The target was Stage 0 sporulation protein A homolog, from the Terrabacteria group.

Target sequence: MEPVRVLVADDEAGLRQLVRLYLEKEGMIVGEAATGRQTLERLHQDKYDLLILDLMMPDGDGWTVCREVRREMDLPIIMLTARGEEMDRLLGFELGADDYVTKPFSPRELVARVKALLRRARNERARGNGYSFPA

Starting minibinder: SDKAEKLLESLEKLAEIMKSGGSEEEAQELVKDLIKNVDLTKKQITTIQMLRNAFADLNDPDFPLTDEDKDNLIDTFVDDVVEDDRRRRRRRQ

Here is the predicted structure of the unmutated complex.
Amino acid sequence: MEPVRVLVADDEAGLRQLVRLYLEKEGMIVGEAATGRQTLERLHQDKYDLLILDLMMPDGDGWTVCREVRREMDLPIIMLTARGEEMDRLLGFELGADDYVTKPFSPRELVARVKALLRRARNERARGNGYSFPA
Amino acid sequence: SDKAEKLLESLEKLAEIMKSGGSEEEAQELVKDLIKNVDLTKKQITTIQMLRNAFADLNDPDFPLTDEDKDNLIDTFVDDVVEDDRRRRRRRQ
């Protein structure tokens, strides 16, 4: 059985490391990206099952990544956002985000949401609803 | 600068409390004081609050991390806040 691959895109190393430790405990392989460009690079280089994407990355990188990924593929996305950013959640739903988590968050809550989305995506792939990341 | 020095001192104290397995109440009070008395960006505040929230999870017996992993994680969070502060202060200059 091939392990699940999750990409964590956040410009803060501490948050990436925290999330990685919890996801790896669940048997997942975790990639990391610190910028929007690096995120898109990773998605082109390897196949991922889910993206955790920080909207607080500087220069609007999070929104840029979300827009580009949704244009090209049906990759499950959990967006990380700051408290008091209700408008970002509304705009994110328009861009096709699958779930949102507000910082500060419980790492266990994030893992539970990751697992729920992965179960849904696996069921859709089992029915023949696959996707690919365009070259 | 005096503000940057205060930030570093407070973060180092917070890190020591968390690494030593100290009181969650003591850590929470230090975070409140830091947010109230230091001119922090929204991003810095969120990072510090995330570290505070992780405190209970770092000591969870059902998710054991080595002391080294905990210490490295705490240090990495502190470094993130310090680096963001350095970038912000350079833009103001």

Every structure and effect described here came from computational prediction, without experimental confirmation.

Next to the starting design, the binder's N53M mutant was predicted to bind about equally well. In helix 3, asparagine had rested against target P104, and the longer methionine also reached F105. The added nonpolar contact brought no clear benefit, so the starting design remained the running best.

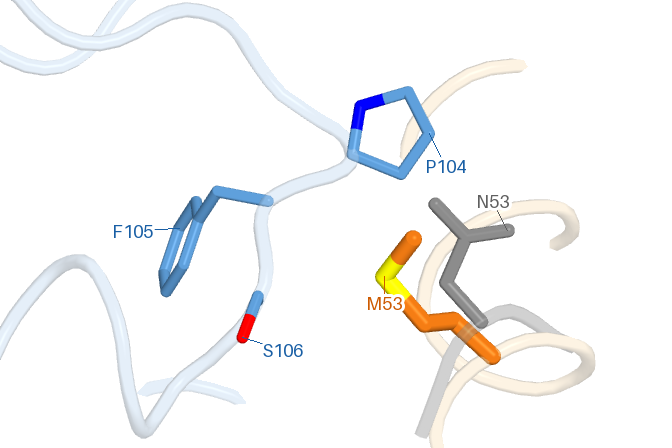
N53M beside target P104, F105 and S106, with the old side chain in gray, the new one in orange and target residues in blue. The close-ups each come from a single predicted structure, whose polar contacts are dashed; the text counts only contacts that most of the models share.

With N72Y in the sequence, computed affinity was essentially unchanged. This helix 4 position had no steady contact as asparagine, whereas tyrosine leaned on target Q17. Touching a flexible polar side chain apparently added little, and the mutation was left out.

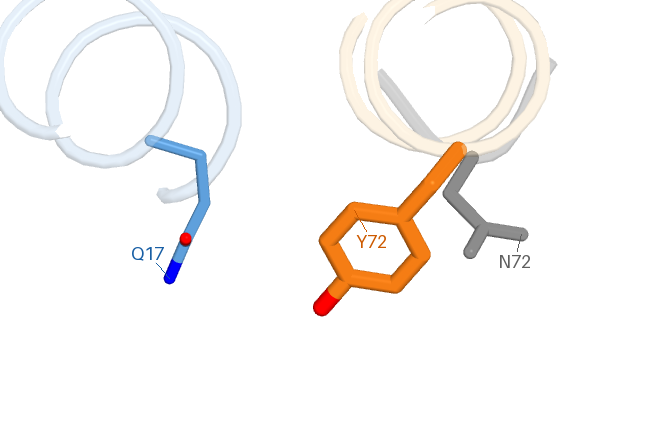
N72Y beside target Q17.

Against the running best, D80R was predicted to leave a poorer binder. The helix 4 aspartate had hydrogen-bonded to the backbone of target A13 and G14. Arginine traded those bonds for a salt bridge with target E12, and helix 3 lost some packing. A carboxylate suits the exposed backbone amides at the start of a helix, which may explain why the salt bridge was no substitute.

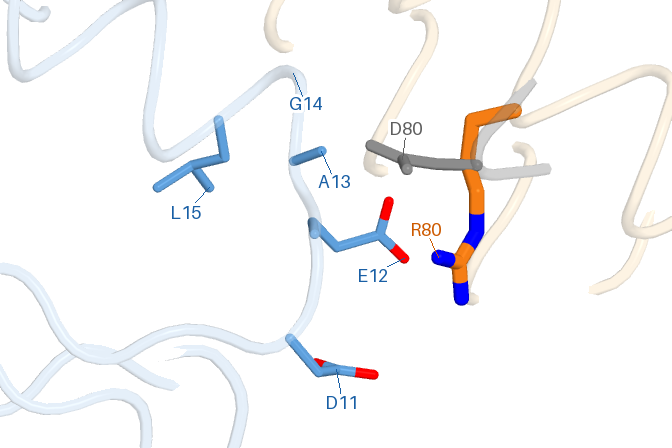
D80R with target residues D11 through L15.

The modeled complex suggested that L73F loosened binding. Leucine and phenylalanine both lay against target Q17 and L18 from helix 4, so the contacts did not explain the loss. The larger, rigid ring may have fitted that space less comfortably.

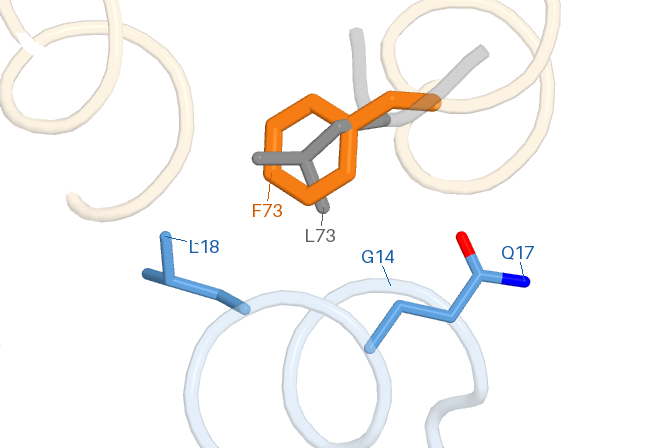
L73F near target G14, Q17 and L18.

Together, K42V and K43I made for a worse predicted binder. In helix 3, K42 had formed a salt bridge with target E85, while K43 had paired with target D11, lain against E12 and M56, and hydrogen-bonded to the M56 backbone. Valine made no lasting contact, isoleucine only grazed target E12 and M56, and packing farther along the helix fell away. This acidic patch probably favored long, positive side chains, though neither mutation's share could be separated.

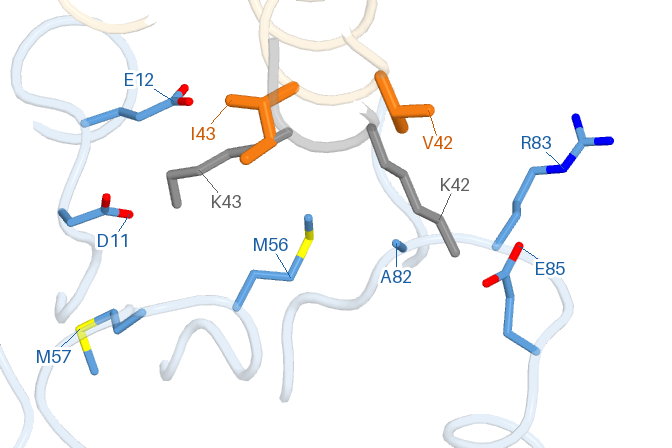
K42V and K43I near target D11, E12, M56 and E85.

Next to the running best, the D60S mutant was predicted to bind equally well. This binder loop position gave up its salt bridge to target R108, and helix 3 lost some packing on target M56 and P104. Those contacts appeared dispensable, but with nothing gained, D60 stayed.

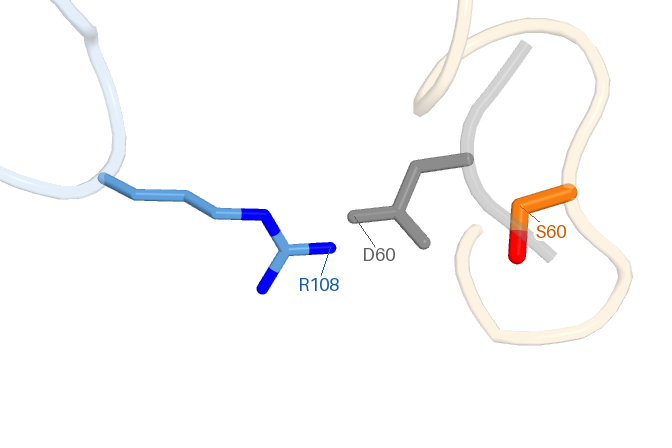
D60S beside target R108.

Once P64K was in the sequence, predicted affinity was higher, and this mutant became the running best. The loop residue only brushed target K25 before and after. Elsewhere, the backbone of binder F63 gained a hydrogen bond to target K25, and binder N53 exchanged packing on target P104 for a hydrogen bond to the F105 backbone. Binder T46 and D60 lost their respective contacts with target M56 and R108. Replacing the rigid proline may have let the loop and its neighbors settle differently.

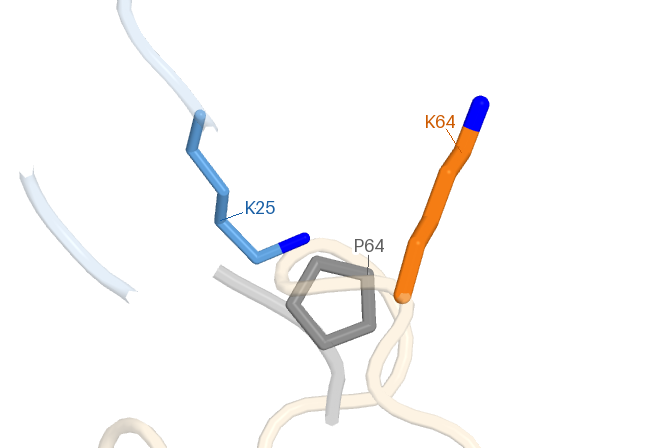
P64K beside target K25.

Against the new running best, D80S was predicted to give a poorer binder. Serine scarcely reached target A13 and G14, losing the aspartate's hydrogen bonds to their backbone and its packing on E12. Binder F63 also came away from target L21. As with arginine, polarity alone seemed unable to replace the carboxylate.

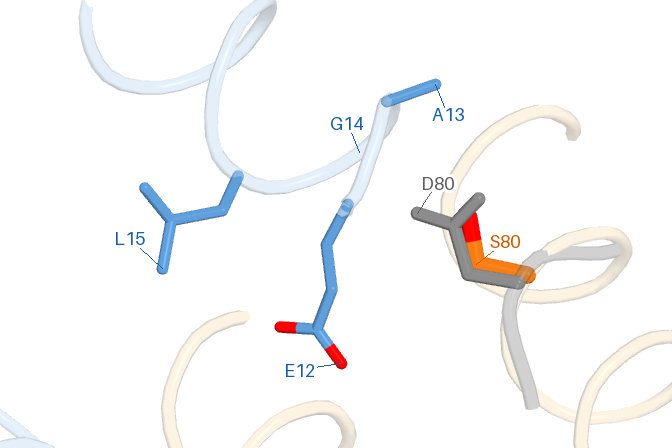
D80S with target residues E12 through L15.

The modeled complex suggested that D69Q did not change binding. Neither side chain at this helix 4 position made steady contact with the target, consistent with the charge there mattering little. The mutation was not kept.

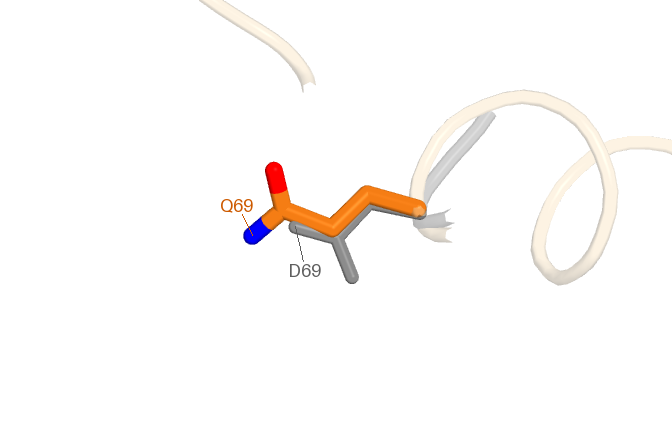
D69Q, with no target residue close enough to be drawn.

N53P made for a far worse binder in the prediction. Proline lost the hydrogen bond to the backbone of target F105 and only skimmed F105 and P107. The binder shifted on the target, losing the bond from its F63 to target K25 and the packing of its T76 on target Q17. Since methionine had been tolerated here earlier, the likely cause was proline distorting helix 3, beyond the simple loss of asparagine.

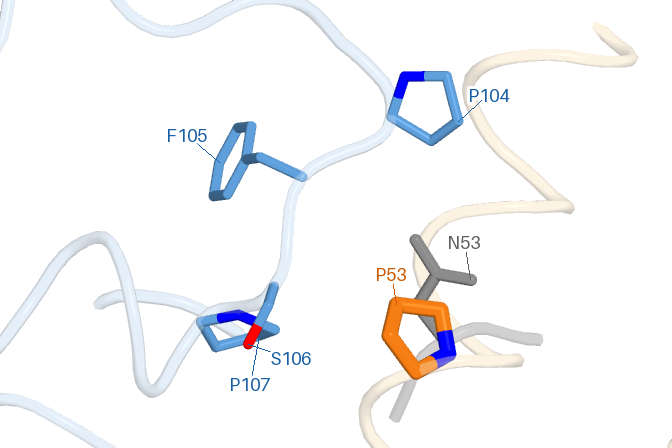
N53P with target residues P104 through P107.

Next to the running best, the mutant carrying N72S and T76A was predicted to bind worse. In helix 4, T76 had sat against target A13, G14 and Q17 and hydrogen-bonded to Q17, whereas alanine touched only A13. Binder S72 made its own hydrogen bond to target Q17 and binder A54 reached target Y22, but binder T47, F63 and F77 each lost some packing. Losing threonine was the more plausible cause, although T76A was never tried alone.

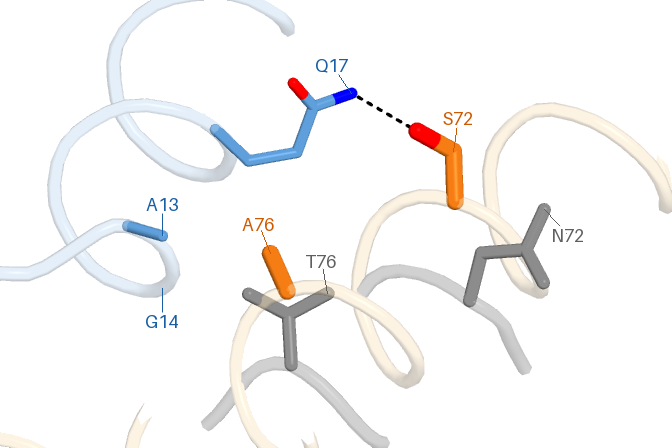
N72S and T76A near target A13, G14 and Q17.

With M50N in the sequence, expected affinity was about the same, and the running best stood. Methionine in helix 3 had rested on target P104 and F105. Asparagine instead touched target L15 and P104 and hydrogen-bonded to the F105 backbone, perhaps an even trade of nonpolar surface for a polar bond.

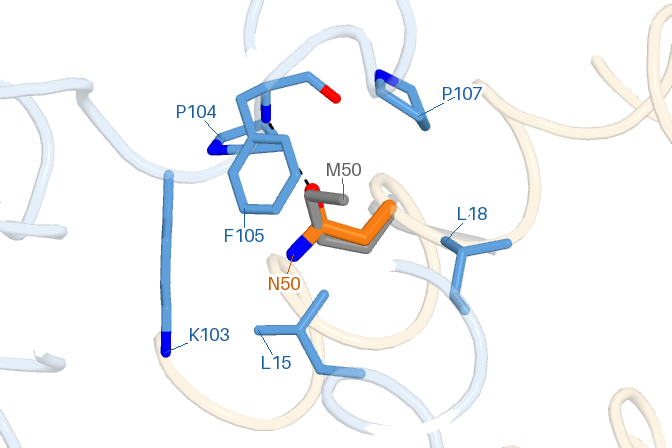
M50N near target L15, P104 and F105.

Against the running best, L30K combined with M50N was predicted to give a better binder, and both mutations were carried forward. Binder N50 made the same contacts as in the single mutant and now also packed against target F105. Position 30, in binder helix 2, had no steady target contact as either residue. Because M50N alone had been neutral, the gain seemed to require L30K, acting indirectly, but whether L30K would have helped by itself was not tested.

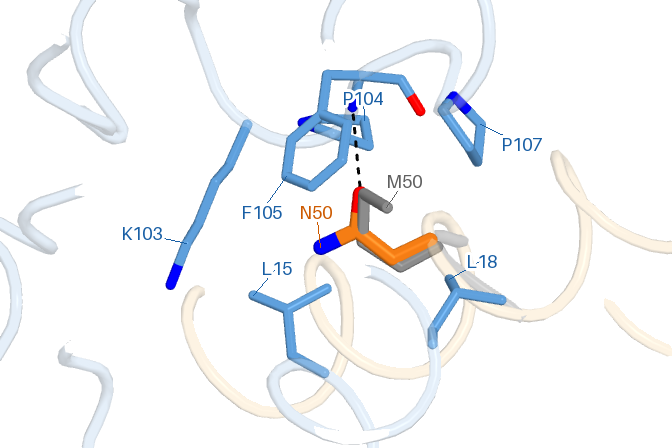
M50N in the mutant also carrying L30K, near target L15, P104 and F105.

The modeled complex suggested that Q28K together with L58F loosened binding. Position 28 in helix 2 stayed out of contact, while in helix 3 phenylalanine lost leucine's faint touch on target L21. Binder A54 and F63 came away from target L18 and L21, respectively. New contacts, including a salt bridge from binder D60 to target R108, apparently did not make up for that nonpolar packing. Neither mutation could be blamed individually.

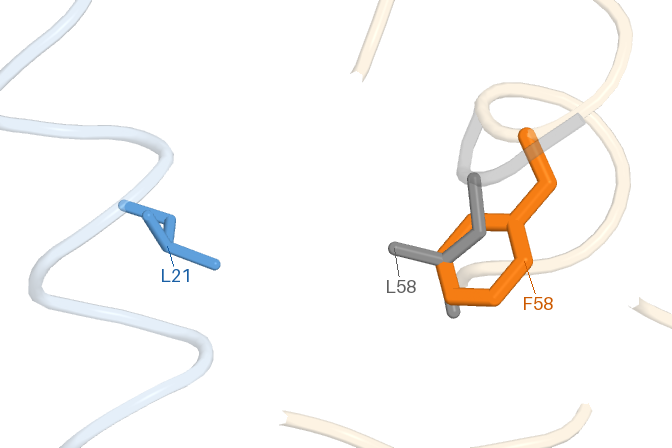
L58F beside target L21.

On its own, N72S made for an essentially unchanged binder in the prediction and was not kept. Neither residue held a contact with the target, and binder N50 lost its packing on target F105 without evident cost. This pointed further toward T76A as the harmful part of the earlier pair, though the background now differed.

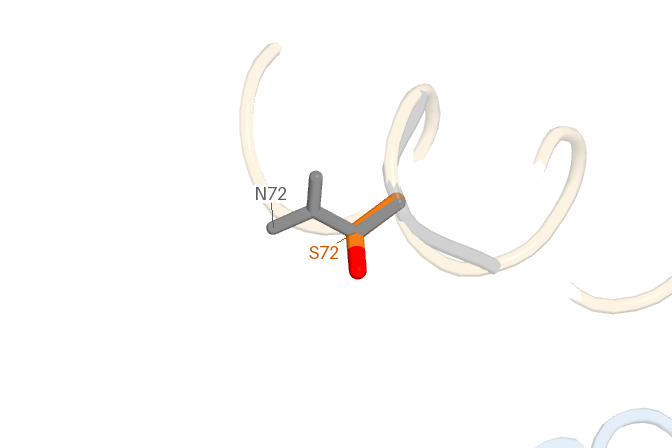
N72S, with no target residue near enough to be shown.

Next to the running best, which now included L30K and M50N, a repeat of D80S was predicted to bind far worse. Serine hydrogen-bonded to target E12 but again lost the bonds to the A13 and G14 backbone. Binder D57 left target Y22, and binder F63 left target L21. Binder K43 gained salt bridges to target D10 and D54 while coming close to the like-charged K103. These scattered changes suggested that the aspartate helped position the whole interface.

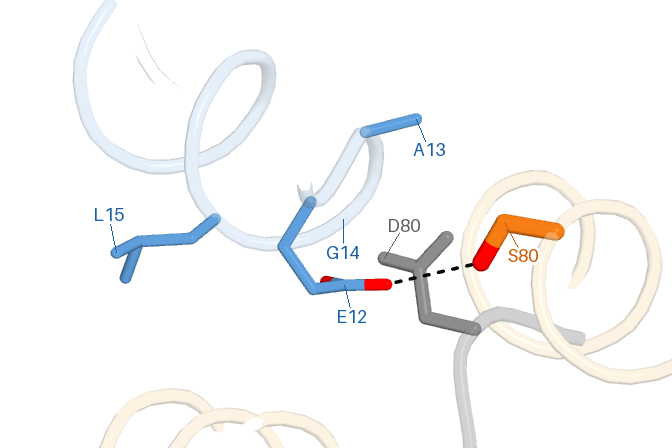
D80S near target E12, A13, G14 and L15.

Once N50Y was in the sequence, predicted affinity was far lower. Tyrosine kept the packing on target L15, P104 and F105 and added K103, but lost the hydrogen bond to the F105 backbone. Binder N53 and F63 also lost their hydrogen bonds, and binder T47 its packing on target E12. Since methionine had served without that backbone bond, the ring's bulk was the likelier problem.

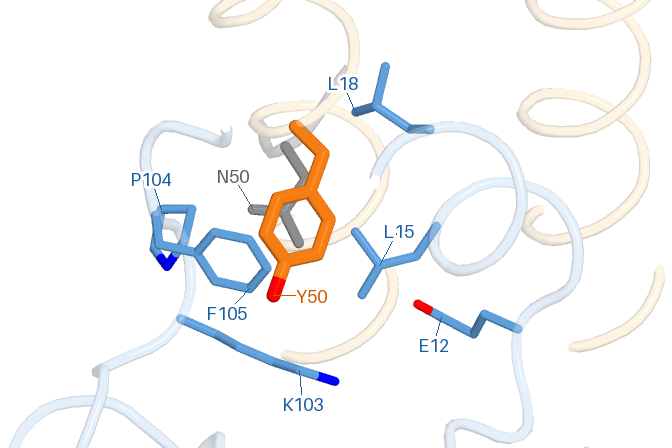
N50Y near target L15, K103, P104 and F105.

The best design overall carried L30K, M50N and P64K. It was predicted to bind better than the starting design, with a confidently modeled interface.

Final sequence: SDKAEKLLESLEKLAEIMKSGGSEEEAQEKVKDLIKNVDLTKKQITTIQNLRNAFADLNDPDFKLTDEDKDNLIDTFVDDVVEDDRRRRRRRQ

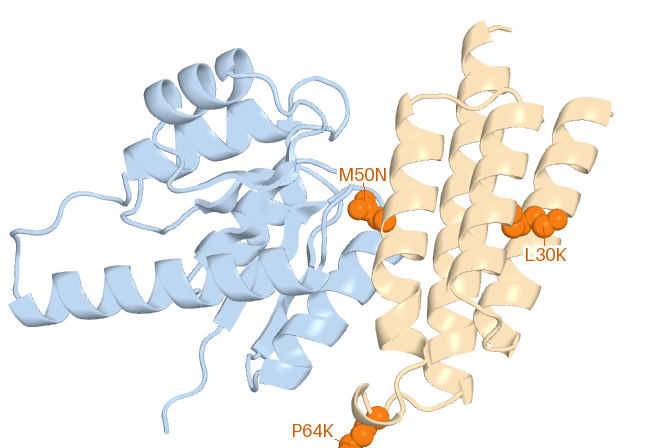
The final complex, with the target in pale blue, the binder in pale orange and the side chains changed by L30K, M50N and P64K as orange spheres.

On binder helix 4, the predictions favored aspartate at 80, hydrogen-bonded to the backbone of target A13 and G14, over either arginine or serine. Leucine at 73 suited target Q17 and L18 better than phenylalanine, and threonine at 76 probably mattered for its packing and its bond to target Q17. Binder F77 and the loop residues F63 and L65 covered the nonpolar stretch of target L15, L18, L21 and Y22, though they were never varied.

On helix 3, the predictions favored keeping the lysines at 42 and 43, of which K43 still paired with target D11 in the final complex. Asparagines at 50 and 53 bonded to the backbone of target F105, although methionine was tolerated at each. The predicted gains came with lysine replacing proline at binder position 64 and with lysine at 30 alongside N50, so positions with little direct contact also counted. The changes to avoid were a bulky ring at 50, proline at 53 and loss of the carboxylate at 80, even when the replacement brought new contacts.